The binder covers a surface of Motilimonas heat shock protein HspQ where a β-strand offers its backbone for pairing. Around that strand lie aromatic and leucine side chains, a polar patch with histidines, and a lysine.

Target sequence: MTHCKFHMGQLVEHQVHGYRGVIYGVDAAFNLAEQQYQHLLSSGENIMQPWYLVMVDDSNKLAYIAESNLLESDDHEHIRHPMLAYVFAHFNGERYFLNESIH

The binder is a nanobody, starting from this sequence: QVQLVESGGGLVQAGDSLRLSCAASGLTVSDYTMGWFRQAPGREREFVASISWSGDTAYGTDSVKGRFAISRDNAKNTMYLQMNSLKPEDTAVYYCAAFRYEDAFTIDLYWGQGTQVTVSS

Predicted structure:
Amino acid sequence: MTHCKFHMGQLVEHQVHGYRGVIYGVDAAFNLAEQQYQHLLSSGENIMQPWYLVMVDDSNKLAYIAESNLLESDDHEHIRHPMLAYVFAHFNGERYFLNESIH
Amino acid sequence: QVQLVESGGGLVQAGDSLRLSCAASGLTVSDYTMGWFRQAPGREREFVASISWSGDTAYGTDSVKGRFAISRDNAKNTMYLQMNSLKPEDTAVYYCAAFRYEDAFTIDLYWGQGTQVTVSS
């Protein structure tokens, strides 16, 4: 059974590239809409771990990142991303919370 | 800053054609896999078509494959979706997307704001 280390609204850091971001999607295994990627992807062990959708700080970039490339962020500064307010309603100084109007 | 700006949407009758455009800035369309996705109210975003950096194309369903054609113009840094024989079920917001592997464990993604396509019966 796959255990997901990170959760919606959690601040993370990319282990290799060093940038911060906020989790806005969680997949227990690689699941980036199989139809649009099946002809571009190879199967492998890395698809069996959790993958996360991340809003990348100080950019308009989104990233889909395997768990093995993420660390919890010790830097609790706000994330600067144009899509942030569409997904999250509140930041408590540690993590973000979803927009309650979304069912 | 990367921007993807869709245009060409509108209200049309069943059987009509439309051509959507996605103008890119801050990235070069030939360096990415470019794609079209659509989202109807109350439904999940669905894959429509893609064109890879090498020019290979893919389509989401058989219904789309026979009616829609994706293309790009590298000189204009623009991707297109030609939509023919439109049906009411094609009604959705259409989004342009750009994606590529940064490494084996990371996929970079950019999305446009979307353009509404409405097909009346």
């Amino acid at each position: 059974m796959t255990h997901c280390k990170f959760h919606m609204g959690q601040l993370v850091e990319h282990q290799v590239h060093g940038y911060r971001g906020v989790i806005y999607g969680v997949d227990a295994a690689f699941n980036l809409a199989e139809q649009q990627y099946q002809h571009l992807l190879s199967s492998g062990e890395n698809i069996m771990q959790p993958w996360y959708l991340v809003m990348v700080d100080d950019s308009n970039k989104l990233a889909y990142i395997a768990e093995s490339n993420l660390l919890e962020s010790d830097d609790h500064e706000h994330i600067r991303h144009p899509m942030l307010a569409y997904v999250f309603a509140h930041f408590n100084g540690e993590r973000y919370f979803l927009n309650e109007s979304i069912h | 800053q990367v921007q993807l700006v869709e245009s060409g949407g509108g209200l049309v009758q069943a059987g009509d054609s439309l051509r959507l455009s996605c103008a890119a800035s801050g990235l070069t369309v030939s360096d990415y896999t470019m794609g079209w996705f659509r989202q109807a109210p109350g439904r999940e975003r669905e894959f429509v078509a893609s064109i890879s950096w090498s020019g290979d194309t893919a389509y989401g369903t058989d219904s789309v494959k026979g009616r829609f054609a994706i293309s790009r113009d590298n000189a204009k840094n623009t991707m297109y979706l030609q939509m023919n024989s439109l049906k009411p079920e094609d009604t959705a917001v259409y989004y342009c997307a750009a994606f590529r592997y940064e490494d084996a464990f990371t996929i970079d993604l950019y999305w446009g704001q979307g353009t509404q396509v409405t097909v009346s019966s």

Everything said here about binding, structures and outcomes alike, comes from computational prediction rather than measurement. Numbering is sequential along each chain and follows no antibody scheme.

Initially, the binder's CDR3 loop supplies most contacts, with Phe105, Ile107 and Leu109 hydrogen bonding backbone to backbone with target Ala66, Tyr64 and Leu62. Each step makes replacements in the working design, the best binder so far, and is compared with it.

Step 1. What does Tyr101→Trp do in CDR3?

Prediction: The ranking is about the same, so tyrosine stays. The larger ring trades contact with target Leu41 for Leu40 and Trp51, while binder Glu102 loses its salt bridge to target Lys61. Gain and loss may cancel.

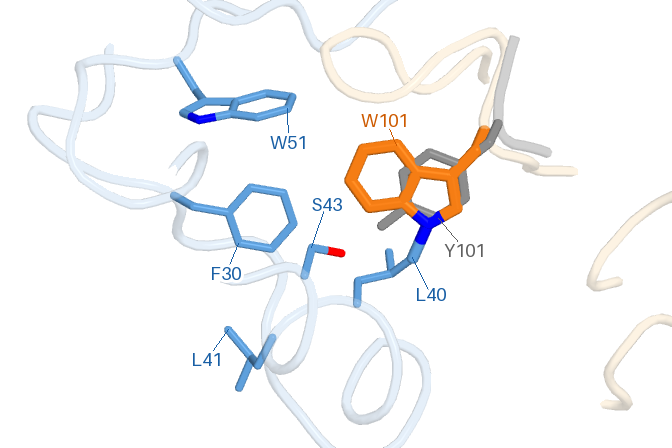
Tyr101→Trp near target Leu40, Leu41 and Trp51, with the old side chain gray, the new one orange and target residues blue. Dashes in these pictures mark polar contacts in a single prediction; some don't hold up in repeat predictions, and the text doesn't count them.

Step 2. How does Ser50→Glu + Asp103→Arg + Ile107→Val fare?

Prediction: It ranks far worse, with no reliable placement on the target. Ser50, in CDR2, has no steady contact to lose, but Asp103 hydrogen bonds to target His17, and Ile107 rests against target Phe30, Leu32 and Tyr64. Reversing the charge or shortening the hydrophobic side chain could each be costly.

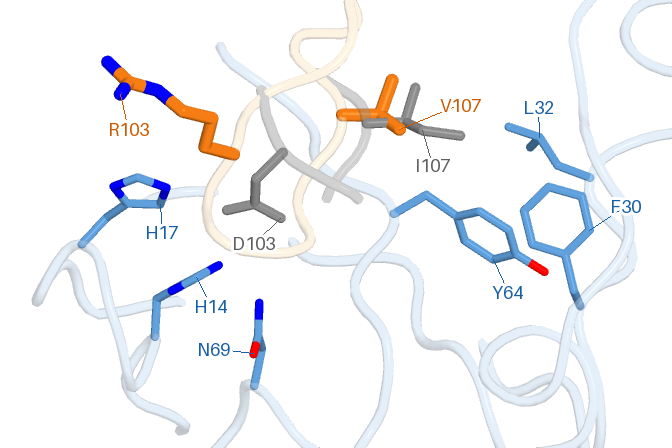
Ile107→Val and Asp103→Arg, overlaid on the earlier pose, near target His17, Phe30 and Tyr64.

Step 3. What follows from Thr33→Phe + Phe99→Thr + Glu102→Thr + Asp103→Asn?

Prediction: The variant ranks far worse, and its position is uncertain. It enlarges a CDR1 residue grazing target Leu40, removes the ring against target Tyr37, and neutralizes both acids beside target His17. Their separate effects are unknown.

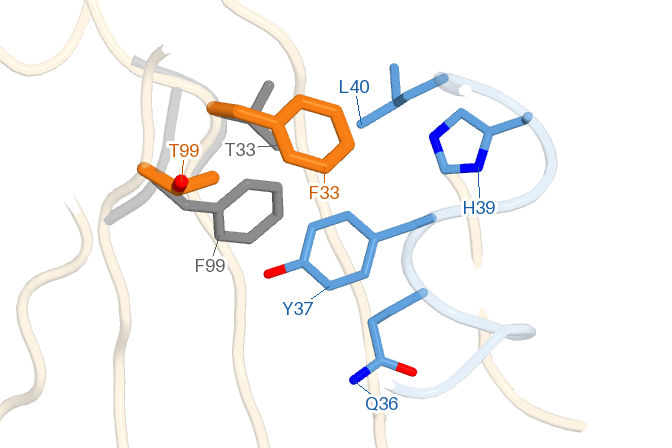
Thr33→Phe and Phe99→Thr, overlaid on the earlier pose, near target Tyr37 and Leu40.

Step 4. What about Ile107→Leu + Asp108→Asn + Leu109→Gly, along the paired stretch?

Prediction: This ranks far worse, yielding no trustworthy complex. Glycine removes the side chain lying against target Leu62 and may loosen the paired backbone, though either neighboring replacement could contribute.

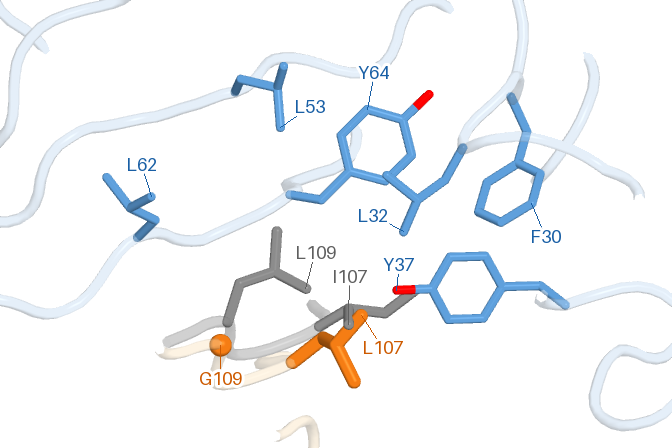
Ile107→Leu and Leu109→Gly, overlaid on the earlier pose, near target Phe30, Leu62 and Tyr64.

Step 5. How does Asp108→Val compare?

Prediction: It ranks far better and becomes the working design. Valine gives up the salt bridge to target Lys61 but still touches that lysine. Binder Phe99 gains target Leu40, and binder Glu102 gains packing and a hydrogen bond with target Tyr19. Valine's preference for extended backbones may steady the pairing, and its methyl groups plausibly suit the lysine's hydrocarbon stem.

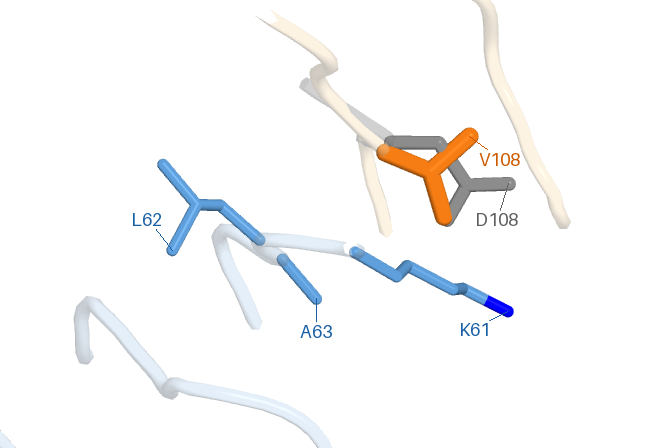
Asp108→Val beside target Lys61, Leu62 and Ala63.

Step 6. With Val108 in place, what does Tyr101→Phe + Ile107→Asn + Tyr110→Asp do?

Prediction: The result ranks far worse and cannot be placed with confidence. Position 101 loses the hydroxyl that presumably bonds to the target backbone at Leu40 and Leu41. Position 107 turns polar beside target Phe30 and Tyr64, and 110 loses its ring against target Asn60 and Lys61. Any of these could matter.

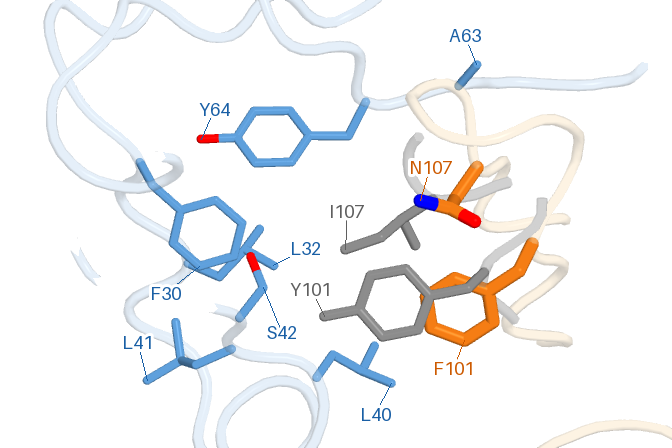
Tyr101→Phe and Ile107→Asn, overlaid on the earlier pose, near target Phe30, Leu40 and Tyr64.

Step 7. Where does Tyr101→Leu + Phe105→Tyr + Thr106→Asp + Tyr110→Leu land?

Prediction: It ranks far worse, and the binder shifts. Residue 105 leaves its backbone pairing with target Ala66 for contact with His14 and Val16, while Leu110 only grazes target Leu62. New contacts, including a salt bridge from binder Arg45 to target Asp27, apparently fail to compensate.

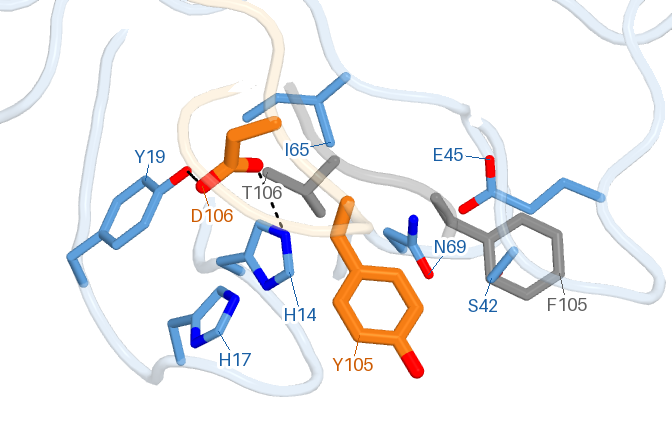
Phe105→Tyr and Thr106→Asp near target His14, Tyr19 and Asn69.

Step 8. What happens with Tyr101→Asn + Glu102→Gln + Phe105→Gly + Thr106→Tyr?

Prediction: The design ranks far worse, with no dependable arrangement. It discards two rings and the charge paired with target Lys61. Tyrosine may also be too bulky where Thr106 hydrogen bonds to target His14 and Asn69.

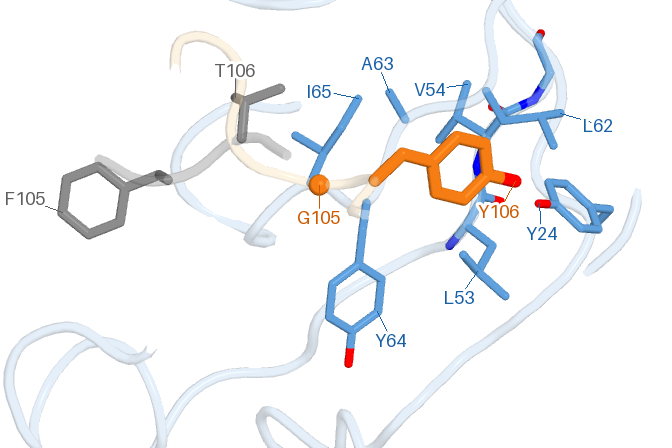
Thr106→Tyr and Phe105→Gly, overlaid on the earlier pose, with target Leu62, Tyr64 and Ile65.

Step 9. What is the effect of Ala58→Thr + Phe105→Tyr + Val108→Asp?

Prediction: This set ranks worse. Tyr105 keeps phenylalanine's contacts, and Thr58 in CDR2 just brushes target Gln36. Asp108 restores the salt bridge to target Lys61, but binder Glu102 loses target Tyr19. That mirrors step 5, making aspartate the likeliest cause.

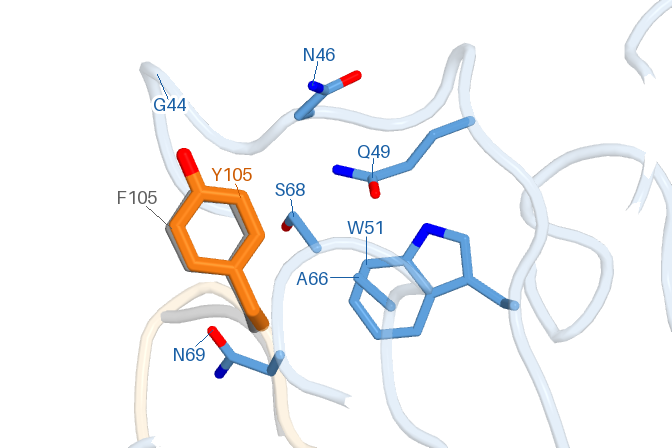
Phe105→Tyr beside target Asn46, Ala66 and Asn69.

Step 10. How does Phe99→Gln + Thr106→Gln + Ile107→Met perform?

Prediction: It ranks far worse, and no convincing complex emerges. The ring against target Tyr37 and Leu40 gives way to a polar chain. Two β-branched residues in the paired stretch also become flexible ones, which may unsettle it.

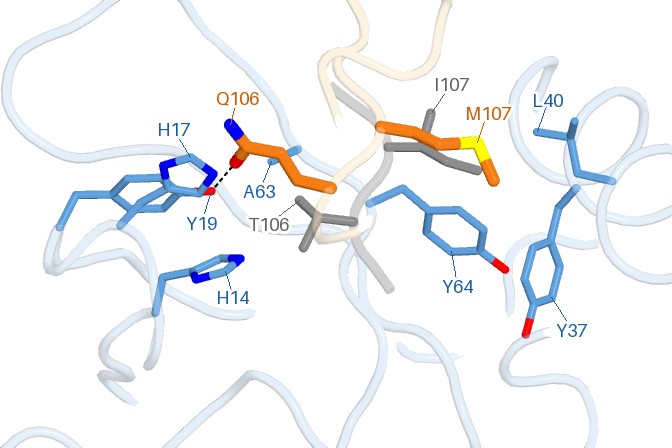
Thr106→Gln and Ile107→Met, overlaid on the earlier pose, near target His14, Tyr19 and Tyr64.

Step 11. What comes of Val29→Ile + Phe105→Asn + Leu109→Phe?

Prediction: The combination ranks better, and all three are carried forward. Asn105 keeps the backbone pairing with target Ala66 and hydrogen bonds to target Asn46. Phe109 stays paired with target Leu62 and reaches Leu53 in place of Tyr37, perhaps filling hydrophobic space more fully. Ile29, in CDR1, makes no steady contact. No single replacement can claim the gain.

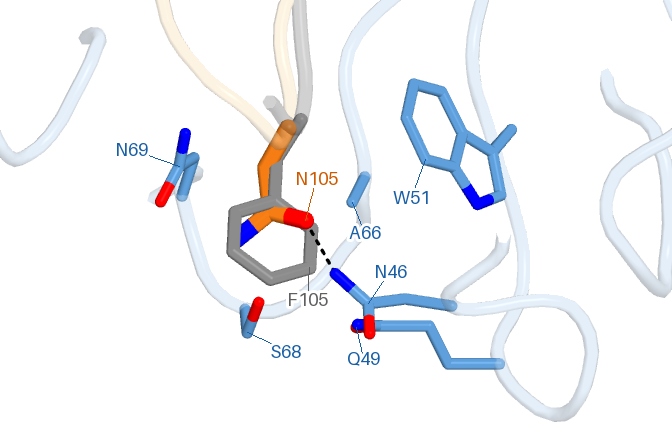
Phe105→Asn beside target Asn46, Ala66 and Asn69.

Step 12. What does Phe99→Val do alone?

Prediction: The ranking hardly moves, and the working design keeps phenylalanine. Valine touches target Leu40 and Leu41 instead of Tyr37 and Leu40, suggesting that a smaller hydrophobic group suffices here.

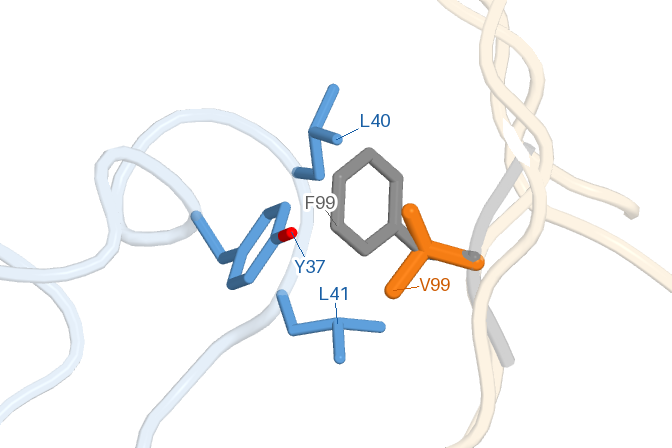
Phe99→Val beside target Tyr37, Leu40 and Leu41.

Step 13. How about Ser50→Trp + Phe99→Leu + Val108→Trp?

Prediction: Together they rank far worse. Ser50 by now hydrogen bonds to the backbone of target His39 and touches Leu40, whereas tryptophan meets Gln36 instead. Leu99 and Trp108 keep their predecessors' partners, but binder Glu102 loses its salt bridge to target Lys61. Excess bulk at 50 or 108 is a plausible cause.

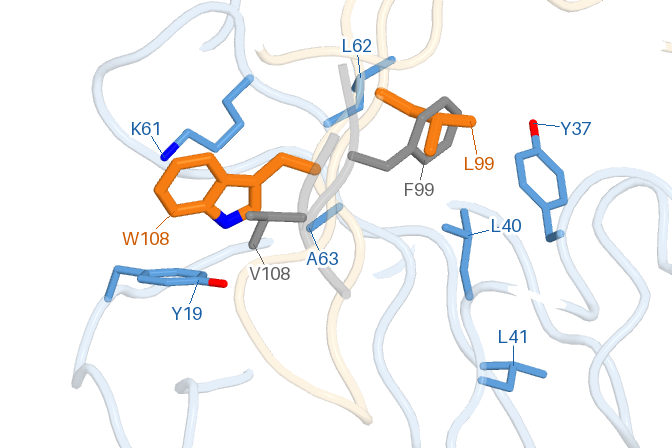
Val108→Trp and Phe99→Leu near target Tyr37, Leu40 and Lys61.

Step 14. Where does Phe99→Tyr + Tyr101→Leu + Tyr110→Leu stand?

Prediction: It ranks worse. Tyr99 adds contact with target Gln36, but Leu101 exchanges hydrogen bonds to the backbone of target Ser42 and Gly44 for packing against Leu40. Leu110 loses target Lys61, and binder Ile107 stops packing against target Tyr64. The losses seem to outweigh the gains.

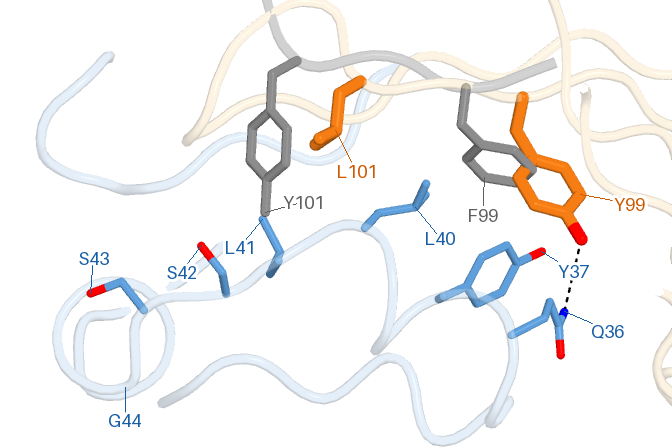
Phe99→Tyr and Tyr101→Leu near target Gln36, Leu40 and Ser42.

Step 15. What results from Trp53→Arg + Tyr59→Gln + Phe99→Val + Tyr101→Trp?

Prediction: This variant ranks better and takes over as the working design. Val99 touches target Tyr37, Leu40 and Leu41, while Trp101 trades tyrosine's hydrogen bonds for packing against target Phe30, Glu45 and Trp51. Each was neutral alone in an earlier design, so the smaller residue may make room for the larger. In CDR2, Arg53 has no steady contact and Gln59 only skims target His39, but either could contribute.

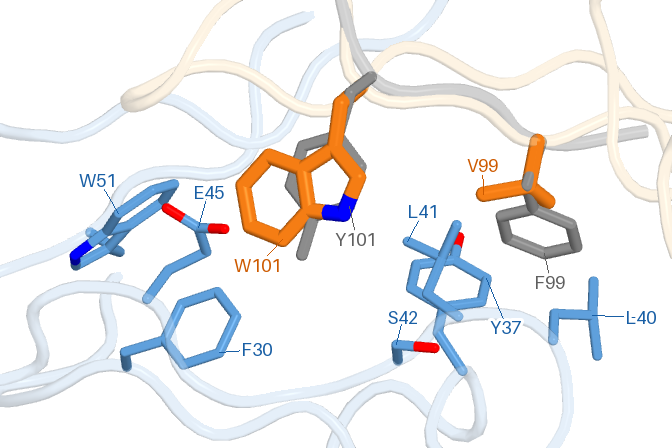
Tyr101→Trp and Phe99→Val near target Phe30, Tyr37, Leu41 and Trp51.

Step 16. How does Ser50→Asp + Asp103→Glu + Val108→Ile + Phe109→Ile turn out?

Prediction: The set ranks worse. Asp50 loses serine's bond to target His39, and Glu103 loses aspartate's bond to target Asn69. Ile108 still meets target Lys61. Ile109 keeps its backbone pairing but lacks the ring's packing against target Tyr37, Leu53, Leu62 and Ala63, which may explain much of the drop.

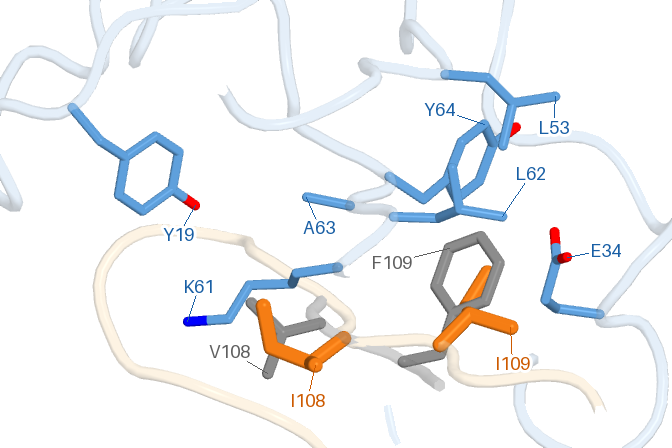
Phe109→Ile and Val108→Ile near target Leu53, Lys61 and Leu62.

Step 17. What does Thr33→Tyr + Arg100→Lys + Asp103→Gln + Phe109→Val bring?

Prediction: It ranks far worse, leaving the binder's placement unresolved. Arg100 scarcely reaches target Leu41, so the other replacements look more consequential. They alter Thr33, which bonds to the backbone of target Leu40, neutralize the acid bonded to target His17 and Asn69, and remove the ring at 109.

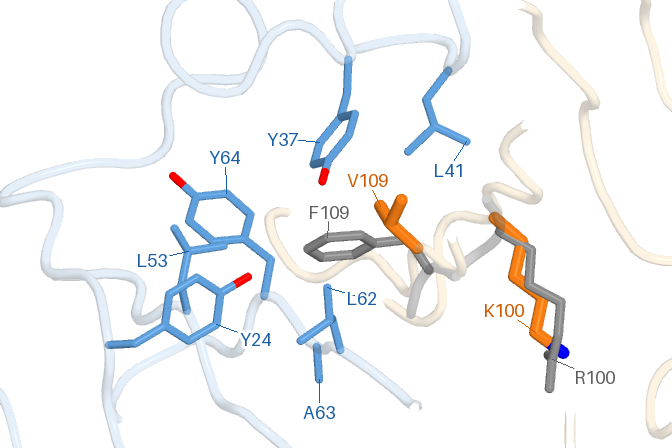
Phe109→Val and Arg100→Lys, overlaid on the earlier pose, near target Leu41, Leu53 and Leu62.

The best design overall comes from step 15: QVQLVESGGGLVQAGDSLRLSCAASGLTISDYTMGWFRQAPGREREFVASISRSGDTAQGTDSVKGRFAISRDNAKNTMYLQMNSLKPEDTAVYYCAAVRWEDANTIVFYWGQGTQVTVSS

It carries Val29→Ile + Trp53→Arg + Tyr59→Gln + Phe99→Val + Tyr101→Trp + Phe105→Asn + Asp108→Val + Leu109→Phe. It ranks far better than the start, and its interface is predicted with confidence.

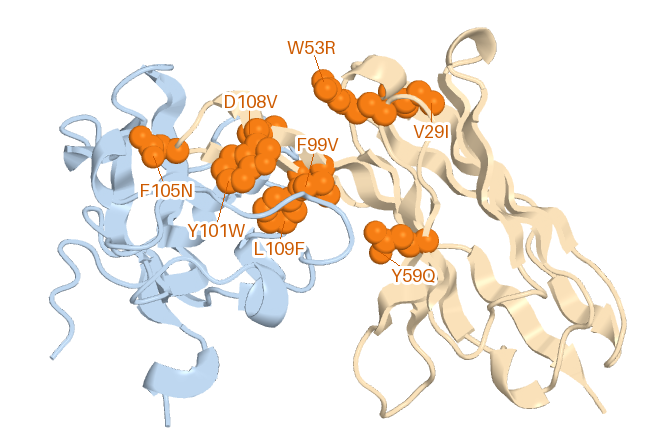
The whole final complex, with the target pale blue, the binder pale orange and side chains that differ from the start as orange spheres.

The predictions favor a CDR3 that pairs with target Ala66, Tyr64 and Leu62 through the backbone of binder positions 105, 107 and 109. The clearest lesson is valine over aspartate at 108, even beside a target lysine. Other preferences are less certain because they come from grouped replacements: isoleucine at 107 against target Phe30 and Tyr64, phenylalanine at 109 reaching target Leu53, and a small hydrophobic residue at 99 together with tryptophan at 101. Position 105 accepts asparagine in place of a ring.

Around this core, the predictions favor keeping binder Glu102, Asp103 and Thr106 for hydrogen bonds to target His14, His17, Tyr19 and Asn69. They also favor small hydroxyl side chains at binder 33 and 50, and tyrosine at 110. They disfavor combinations that replace Ile107, shrink 109, make 99 polar, remove the acids at 102 or 103, or crowd 33, 50, 106 or 108 with large rings.